Student: What chemical problem does this site on glutaredoxin, from Pseudomonadota, pose for a nanobody?

Tutor: It combines an exposed strand edge with aromatic and aliphatic side chains, bordered by polar groups and an acidic tail. A binder has to cover the nonpolar surface while satisfying the polar groups it takes away from water.

Student: The target sequence is: MMDEKEIKENIREQIKQYPAILYMKGTPQFPQCGFSSRVVDILKRVGQPFAYINILQEPEIRQHLPQVSNWPTFPQLFINGELVGGCDVIEELDQEGELAGLFDGLVWPDAEEDA

The starting nanobody is: QLQLQESGPGLVKPSETLSLTCTVSGGSVSDKDYYWGWIRQPPGKGLEWIGHIHSLGAVLYNPSLENRVTISVDTSKNQFSLKLSSVTAADTAVYYCARRKVGRRRYDHRGQGTLVTVSS

The two are predicted to dock like this:
């Protein structure tokens, strides 16, 4: 069983581990919130990979991420370990033509053969 | 000693869902130090990464498969699974489940693999 300090540290590690990670309600195939749905639609048009967490299935992350990020709502997008923002910010960046460039140079895992 | 074993039907009809389970022994799917993933190798071709899941809920899929793939975990059975919907002959491959340590780029353990053939 993890305490609050451990949960927050695991969230910080998770944010750093993925070049892009979206904390959302639902999944990209089945968003459960209009804000999450709009962000997913934008990210799919960008066409770059992103990890996601369905916070409806992760109550400890849902409860503690806002304290880690200082952002009170979902969705939340992180790129290179830094909060980009929620739906409003992501839409603004997309409309200004700035969002896709945030994905430039991100390195994602590829499949590897075991030795 | 960690072992990973794939199980599931070896034959799937086109347009149906491919479903595989990986049973983990000698380790735990709840271990936050590891990603639990699926890779495949079509006949005569190289390995293709499918995706992974982490015990804290993070999921990452290969974008070419993202719309058809679901990876999930069952902690009570110490298993994780793959579902790939709407299969075609191009999905015929040997499927492997695998474990990768957080912070590393290479899988450190892989199952023996199971051939899934998509055919009517």
């Amino acid at each position: 069983m993890m305490d609050e300090k451990e949960i927050k540290e695991n969230i910080r590690e998770q944010i750093k581990q993925y070049p892009a990670i979206l904390y959302m309600k639902g999944t990209p195939q089945f968003p459960q919130c209009g804000f999450s749905s709009r962000v997913v639609d934008i990210l799919k048009r960008v066409g770059q990979p992103f990890a996601y967490i369905n916070i409806l299935q992760e109550p400890e992350i849902r409860q503690h991420l806002p304290q880690v990020s200082n952002w009170p709502t979902f969705p939340q997008l992180f790129i290179n370990g830094e909060l980009v923002g929620g739906c409003d910010v992501i839409e603004e960046l997309d409309q200004e033509g700035e969002l896709a460039g945030l994905f430039d140079g991100l390195v994602w895992p590829d499949a590897e053969e075991d030795a | 000693q960690l072992q990973l074993q794939e199980s599931g039907p070896g034959l799937v009809k086109p347009s149906e869902t491919l479903s595989l389970t990986c049973t983990v022994s000698g380790g735990s799917v709840s271990d936050k130090d590891y990603y639990w993933g699926w890779i495949r190798q079509p006949p005569g071709k190289g390995l293709e990464w499918i995706g992974h899941i982490h015990s804290l809920g993070a999921v990452l899929y290969n974008p070419s498969l993202e719309n058809r793939v679901t990876i999930s975990v069952d902690t009570s059975k110490n298993q994780f699974s793959l579902k790939l919907s709407s299969v075609t002959a191009a999905d015929t491959a040997v499927y492997y489940c695998a474990r990768r340590k957080v912070g590393r780029r290479r899988y450190d353990h892989r199952g023996q693999g199971t051939l899934v053939t998509v055919s009517s």

With each chain numbered sequentially, not by an antibody scheme, how do they meet?

Tutor: The binder's CDR2 lies along the target strand around Y52, while CDR1 reaches target Y18 and CDR3 approaches the tail. All structures and effects here come from computation, not from experiment. Each trial modifies the best design so far, called the parent sequence.

Student: What does Y35I/A58V/V59I do?

Tutor: Predicted affinity falls sharply. In the parent sequence, binder Y35 and A58 rest against target Y18, A58 also meets target I53, and binder V59 pairs its backbone with target Y52. The variant has no reliable bound model, so this trial cannot tell us which mutation is responsible.

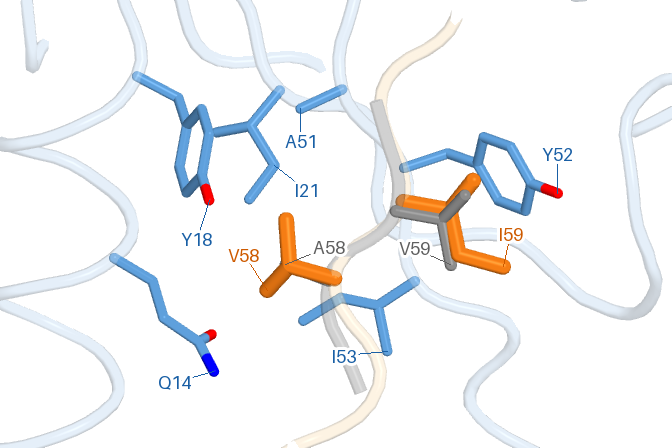
A58V/V59I near target Y18, Y52 and I53, with old side chains gray, new ones orange and target residues blue. Dashes in these pictures mark polar contacts in a single prediction; only those that persist from model to model count as bonds in the text.

Student: What about R100K, in CDR3?

Tutor: Predicted affinity is essentially unchanged. The arginine lies against target P109, whereas lysine hydrogen-bonds to that residue's backbone and forms a salt bridge with target D110. Binder Y61 also gains a hydrogen bond to target Y52. These gains may only offset lost packing and the cost of shedding water. The mutation is not kept.

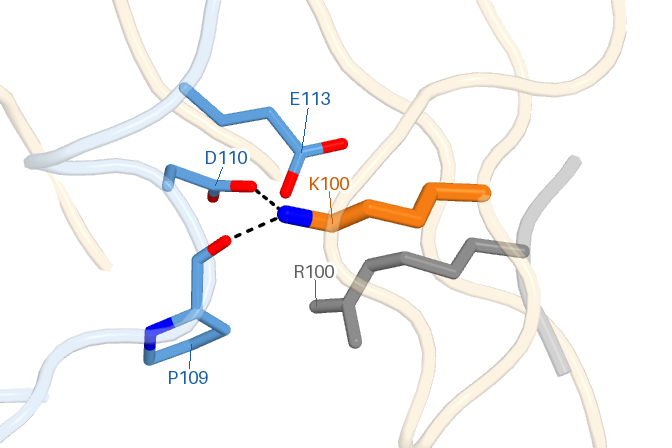
R100K beside target P109, D110 and E113.

Student: And L60Y, in CDR2?

Tutor: It is computed to be strongly unfavorable. The leucine sits among target Y18, F50, A51, W108 and P109, a largely hydrophobic patch. Tyrosine may be too bulky and polar there, though the variant cannot be placed reliably enough to show that.

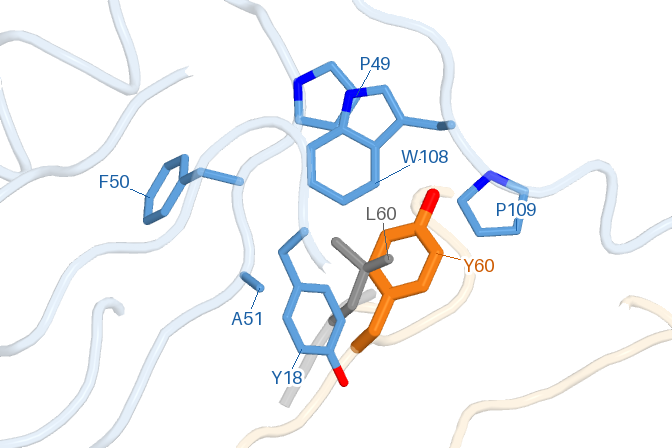
L60Y among target Y18, F50, A51 and W108.

Student: How does Y35R/R105F/D108N fare?

Tutor: It is predicted to impair binding severely, and no dependable complex emerges. Beforehand, binder Y35 contacts target Y18, binder R105 only grazes the tail, and binder D108 has no consistent partner. Replacing an aromatic contact with a charge could be costly, but the mutations are not separated.

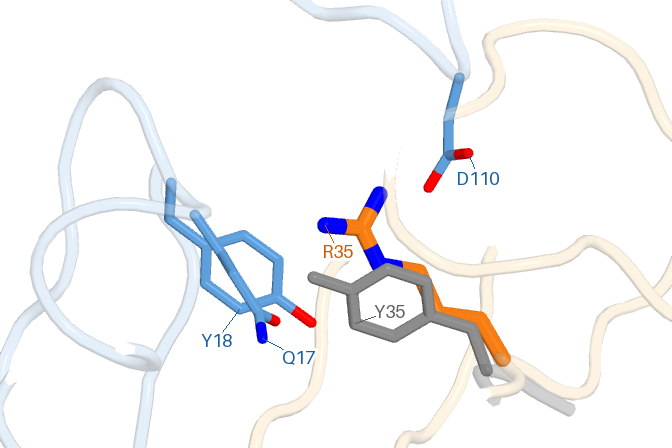
Y35R near target Q17, Y18 and D110.

Student: What happens with V59I alone?

Tutor: Predicted affinity rises, and this becomes the parent sequence. Like valine, isoleucine lies against target Y52 and keeps the backbone hydrogen bond to it. Elsewhere, binder W49 gains contact with target P49, and binder E66 forms a salt bridge with target K44. Isoleucine retains the beta branching that suits a strand, and its extra carbon may seat the interface more snugly.

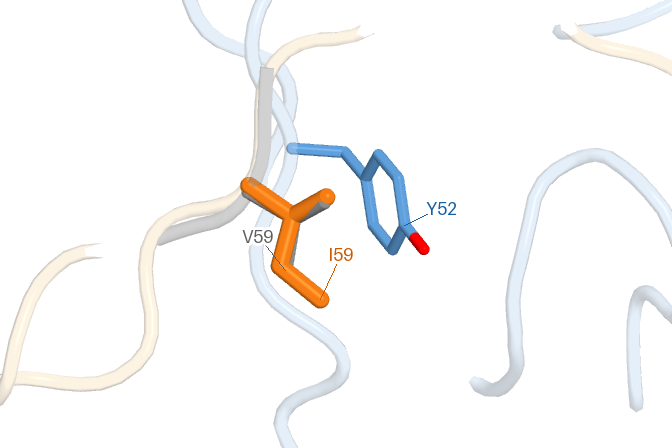
V59I beside target Y52.

Student: What does Y61T/R105S/Y107R do on that background?

Tutor: It is computed to be strongly favorable, and all three mutations join V59I in the parent sequence. Binder position 61 gives up contact with target Y52 and just brushes F50. Binder R105 loses its contacts with target V107, W108 and D110, including a salt bridge, and the serine only skims the tail. Binder Y107 lies along target A111 to D114, whereas the arginine hydrogen-bonds to the backbone of target D110.

Moving the positive charge may suit the acidic tail, but with so much contact lost, the contacts alone do not explain the gain.

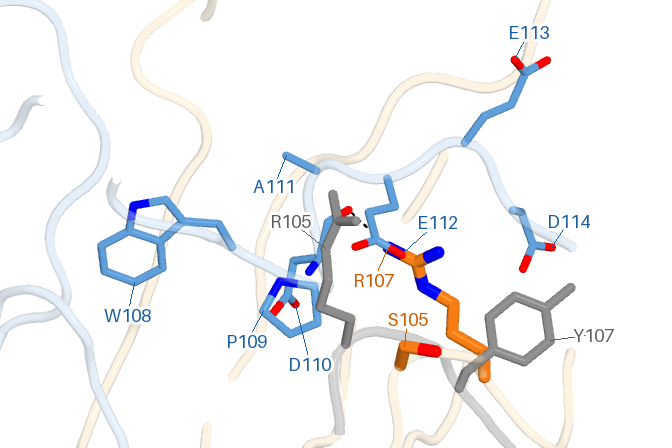
R105S/Y107R along the target stretch from W108 to D114.

Student: What if S105R restores that arginine?

Tutor: Predicted affinity falls steeply, so serine stays. Either residue makes only glancing contact with the tail, yet with arginine, binder W49, L60 and P63 lose contact with target P49, D110 and G47, respectively. New contacts to target Q17 and Y18 do not compensate. Serine therefore matters in this background, perhaps because a small residue lets the rest of the interface settle.

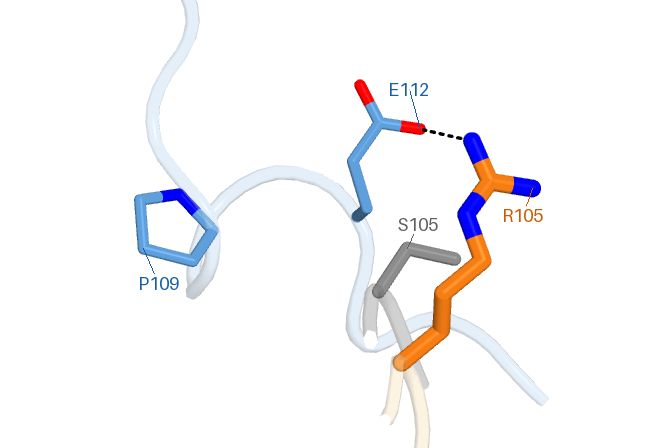
S105R near target P109 and E112.

Student: And A58V/S105R/R107Y?

Tutor: The combination is predicted to impair binding greatly. Binder V58 adds contacts with target Q14 and I21, and binder R105 reaches target E113. However, binder Y107 finds no stable partner, and the hydrogen bond to the target D110 backbone disappears. Binder L56 also loses its backbone hydrogen bond to target Q14.

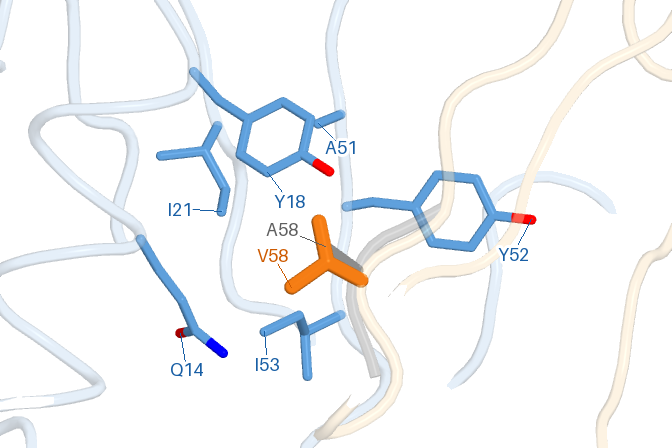
A58V among target Q14, Y18, I21 and I53.

Student: What does reversing a charge with R107E do?

Tutor: It is computed to be highly unfavorable. Glutamate loses the arginine's hydrogen bond to the target D110 backbone and makes no lasting contact of its own. Its side chain cannot donate that bond, and the acidic tail probably repels it.

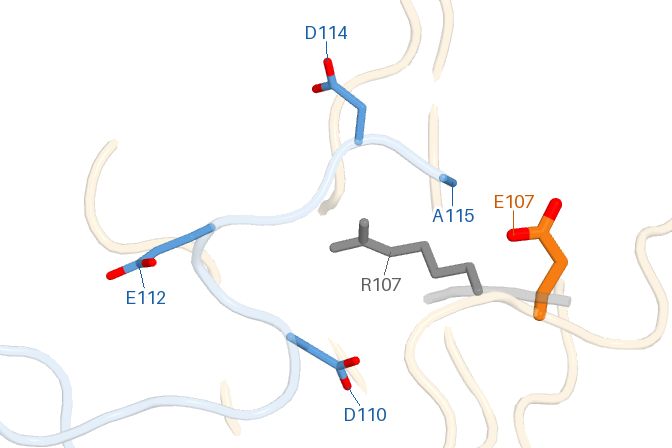
R107E near target D110, E112 and D114.

Student: How about I59M/L60V/T61W?

Tutor: Predicted affinity falls a long way, with no trustworthy bound arrangement. In the parent sequence, binder I59 pairs with target Y52, and binder L60 contacts target F50, A51, W108 and D110. Methionine removes beta branching, valine shortens the reach, and tryptophan adds bulk where threonine hardly meets the target. Any of these could contribute.

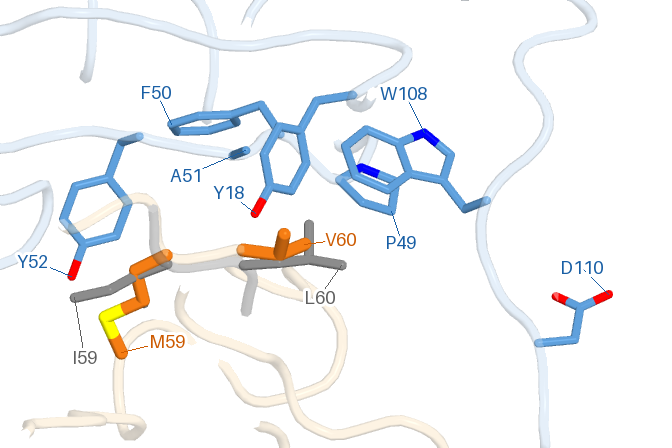
I59M/L60V beside target F50, A51, Y52 and W108.

Student: What does L60Y do in the current parent sequence?

Tutor: Again it is predicted to impair binding severely. This time there is a model to inspect: tyrosine keeps target A51 and W108 and reaches P49, but loses F50 and D110. Binder H52 also loses its packing against target Y18. The results in both backgrounds suggest that this patch fits leucine's shape better than a flat ring.

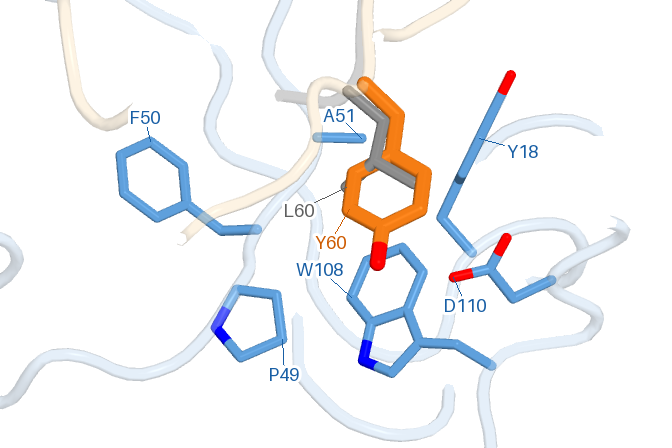
L60Y among target P49, F50, A51, W108 and D110.

Student: And K32H/G57Q/L60V?

Tutor: That is computed to be very unfavorable, and the variant's placement is uncertain. Binder K32 originally just brushes target N10, and binder G57 skims target Y52, I53 and E58. Shortening binder L60 may leave a gap, or glutamine may not fit where glycine does, but neither is tested alone.

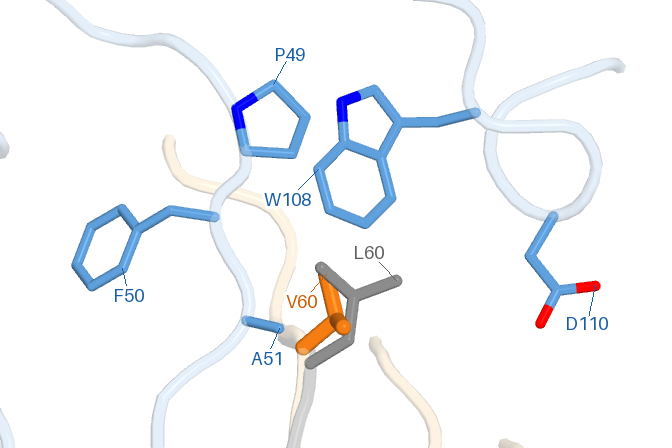
L60V near target F50, A51, W108 and D110.

Student: What comes of A58L/I59N/R100K?

Tutor: Predicted affinity falls markedly, leaving no credible bound model. Leucine could crowd target Y18 and I53, while asparagine puts a polar group beside target Y52. Binder R100 now has a salt bridge with target D110, so lysine's earlier neutrality need not carry over.

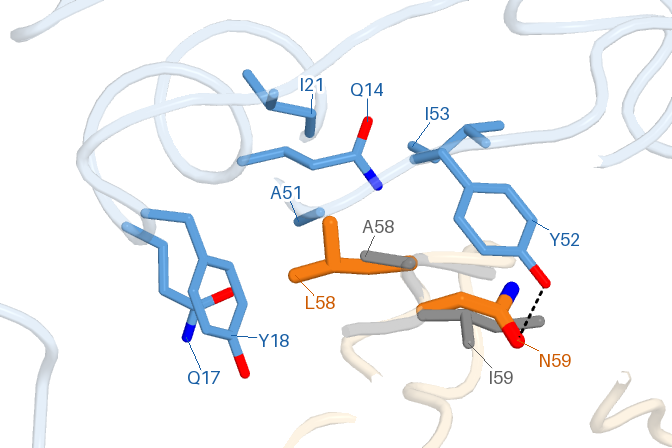
A58L/I59N beside target Y18, Y52 and I53.

Student: What about H54R/A58V/R107F?

Tutor: Together they are predicted to impair binding greatly. Binder position 54 goes from fleeting contact to a salt bridge with target E13 and a hydrogen bond to Q17, and binder V58 adds target Q14. Binder F107 meets target A115 but loses the bond to the D110 backbone, while binder Y35 leaves target Y18. An attractive new salt bridge does not guarantee a better interface overall.

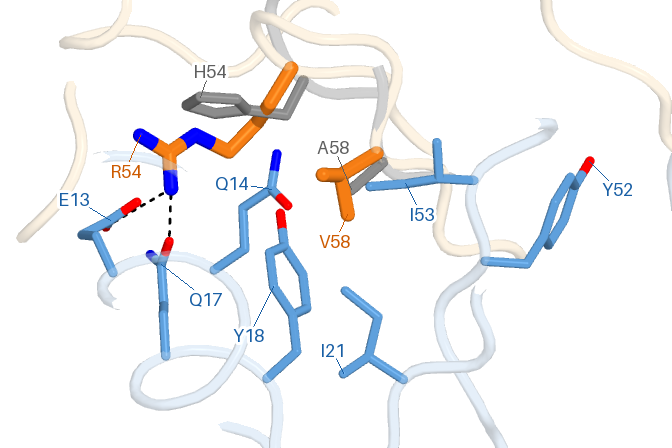
H54R/A58V near target E13, Q14, Q17 and Y18.

Student: And A58V/S105K/R107Y?

Tutor: Predicted affinity falls sharply. Binder V58 again adds target Q14 and I21, but binder K105 only grazes the acidic tail, and Y107 has no persistent contact. Binder Y35 and H52 both lose packing against target Y18. A positive charge at binder position 105 apparently cannot rescue this combination.

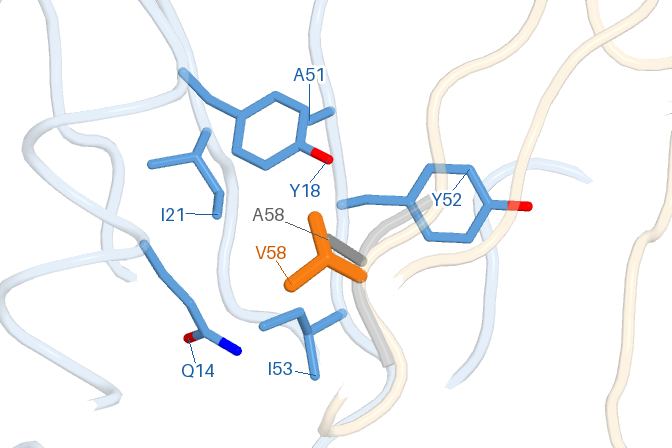
A58V with target Q14, Y18, I21 and I53.

Student: What does A58V do by itself?

Tutor: It is computed to be strongly unfavorable. Valine keeps alanine's contacts with target Y18 and I53 and adds Q14 and I21. Hydrogen bonds appear elsewhere, while binder P63 loses target G47, so the contacts offer no clear explanation. Extra bulk may shift how CDR2 sits. This mutation could thus contribute to the earlier losses that include it.

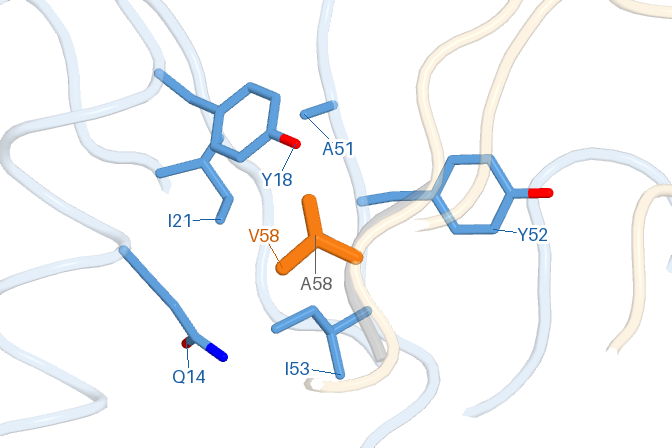
A58V amid target Q14, Y18, I21 and I53.

Student: How does H52I, in CDR2, fare?

Tutor: It is predicted to impair binding heavily. The histidine both touches and hydrogen-bonds to target Y18 and D110, linking the target's body and tail. Isoleucine's side chain cannot form those bonds, a plausible cause, although no reliable complex is available to confirm it.

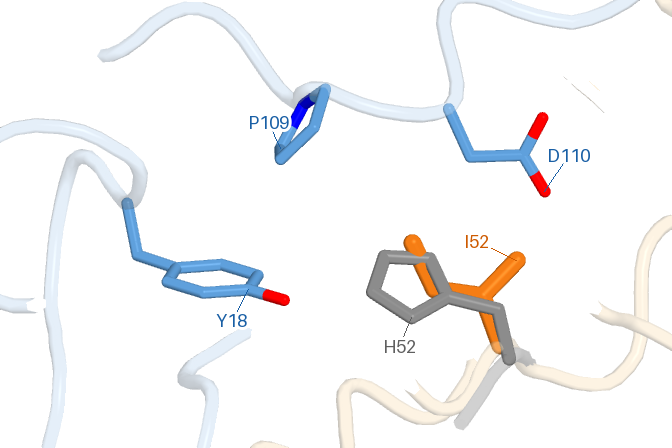
H52I near target Y18, P109 and D110.

Student: What about I59T?

Tutor: Predicted affinity falls by a large margin. Threonine preserves both the backbone hydrogen bond and the contact with target Y52. However, binder W49 loses target P49 and D110, and binder H52 loses packing against target Y18. Since valine, isoleucine and threonine are all beta-branched, isoleucine's advantage probably lies in its larger nonpolar surface.

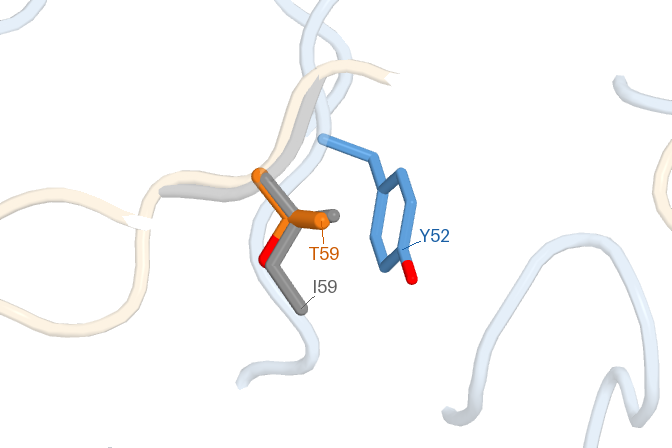
I59T beside target Y52.

Student: And A58V/I59T/R107Y?

Tutor: This is computed to be very unfavorable. Strand pairing with target Y52 survives and binder V58 adds target Q14, but binder Y107 only brushes target D110 and D114, losing the arginine's hydrogen bond. Binder L56 also loses its bond to target Q14. The outcome agrees with those of A58V and I59T separately.

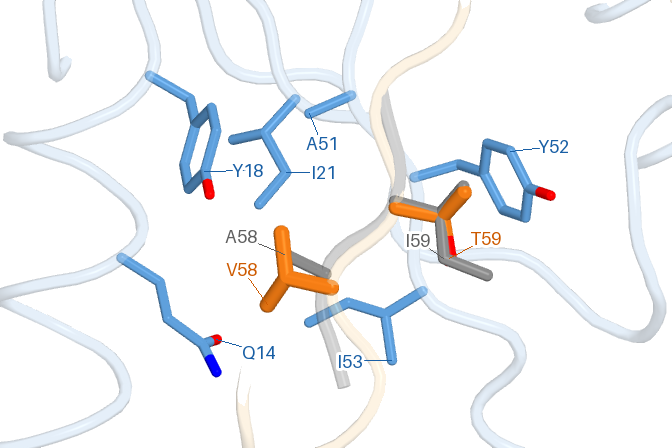
A58V/I59T near target Q14, Y18, Y52 and I53.

Student: Which design is best overall?

Tutor: The one carrying V59I/Y61T/R105S/Y107R, with predicted affinity far above the start and a confidently modelled interface.

Its sequence is: QLQLQESGPGLVKPSETLSLTCTVSGGSVSDKDYYWGWIRQPPGKGLEWIGHIHSLGAILTNPSLENRVTISVDTSKNQFSLKLSSVTAADTAVYYCARRKVGRSRRDHRGQGTLVTVSS

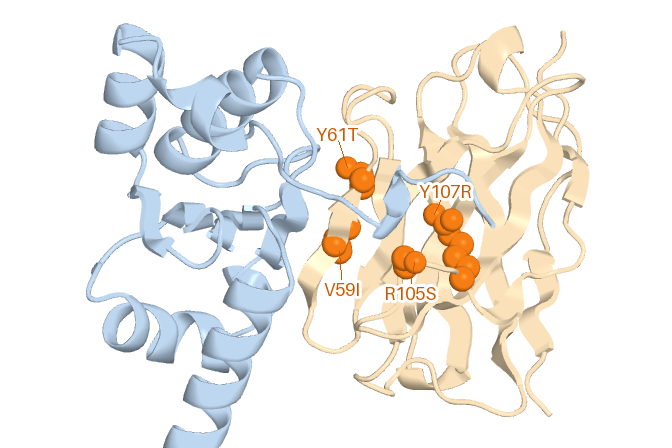
The final complex, with the target pale blue, the binder pale orange and side chains that differ from the start as orange spheres.

Student: So what does this target want from a binder?

Tutor: The predictions favor a closely fitted CDR2. That means histidine at binder position 52 to bond with target Y18 and D110, a small alanine at 58 against target Y18 and I53, isoleucine at 59 pairing with target Y52, and leucine at 60 against target F50, A51 and W108. Around this core, binder Y35 meets target Y18, and the binder's framework residues W49 and P63 meet target P49.

At the acidic tail, they favor arginine at binder position 107 with a small serine at 105, while binder R100 supplies a salt bridge to target D110. Binder T61 belongs to the best design, but its own contribution is unresolved.

They disfavor extra bulk at binder position 58, a polar residue at 59, tyrosine at 60, isoleucine at 52, glutamate at 107, and arginine at 105 alongside R107. Added contacts alone are a poor guide: the bond from binder Y35 to target Q17 recurs in designs with much lower predicted affinity, often as binder W49 loses target P49.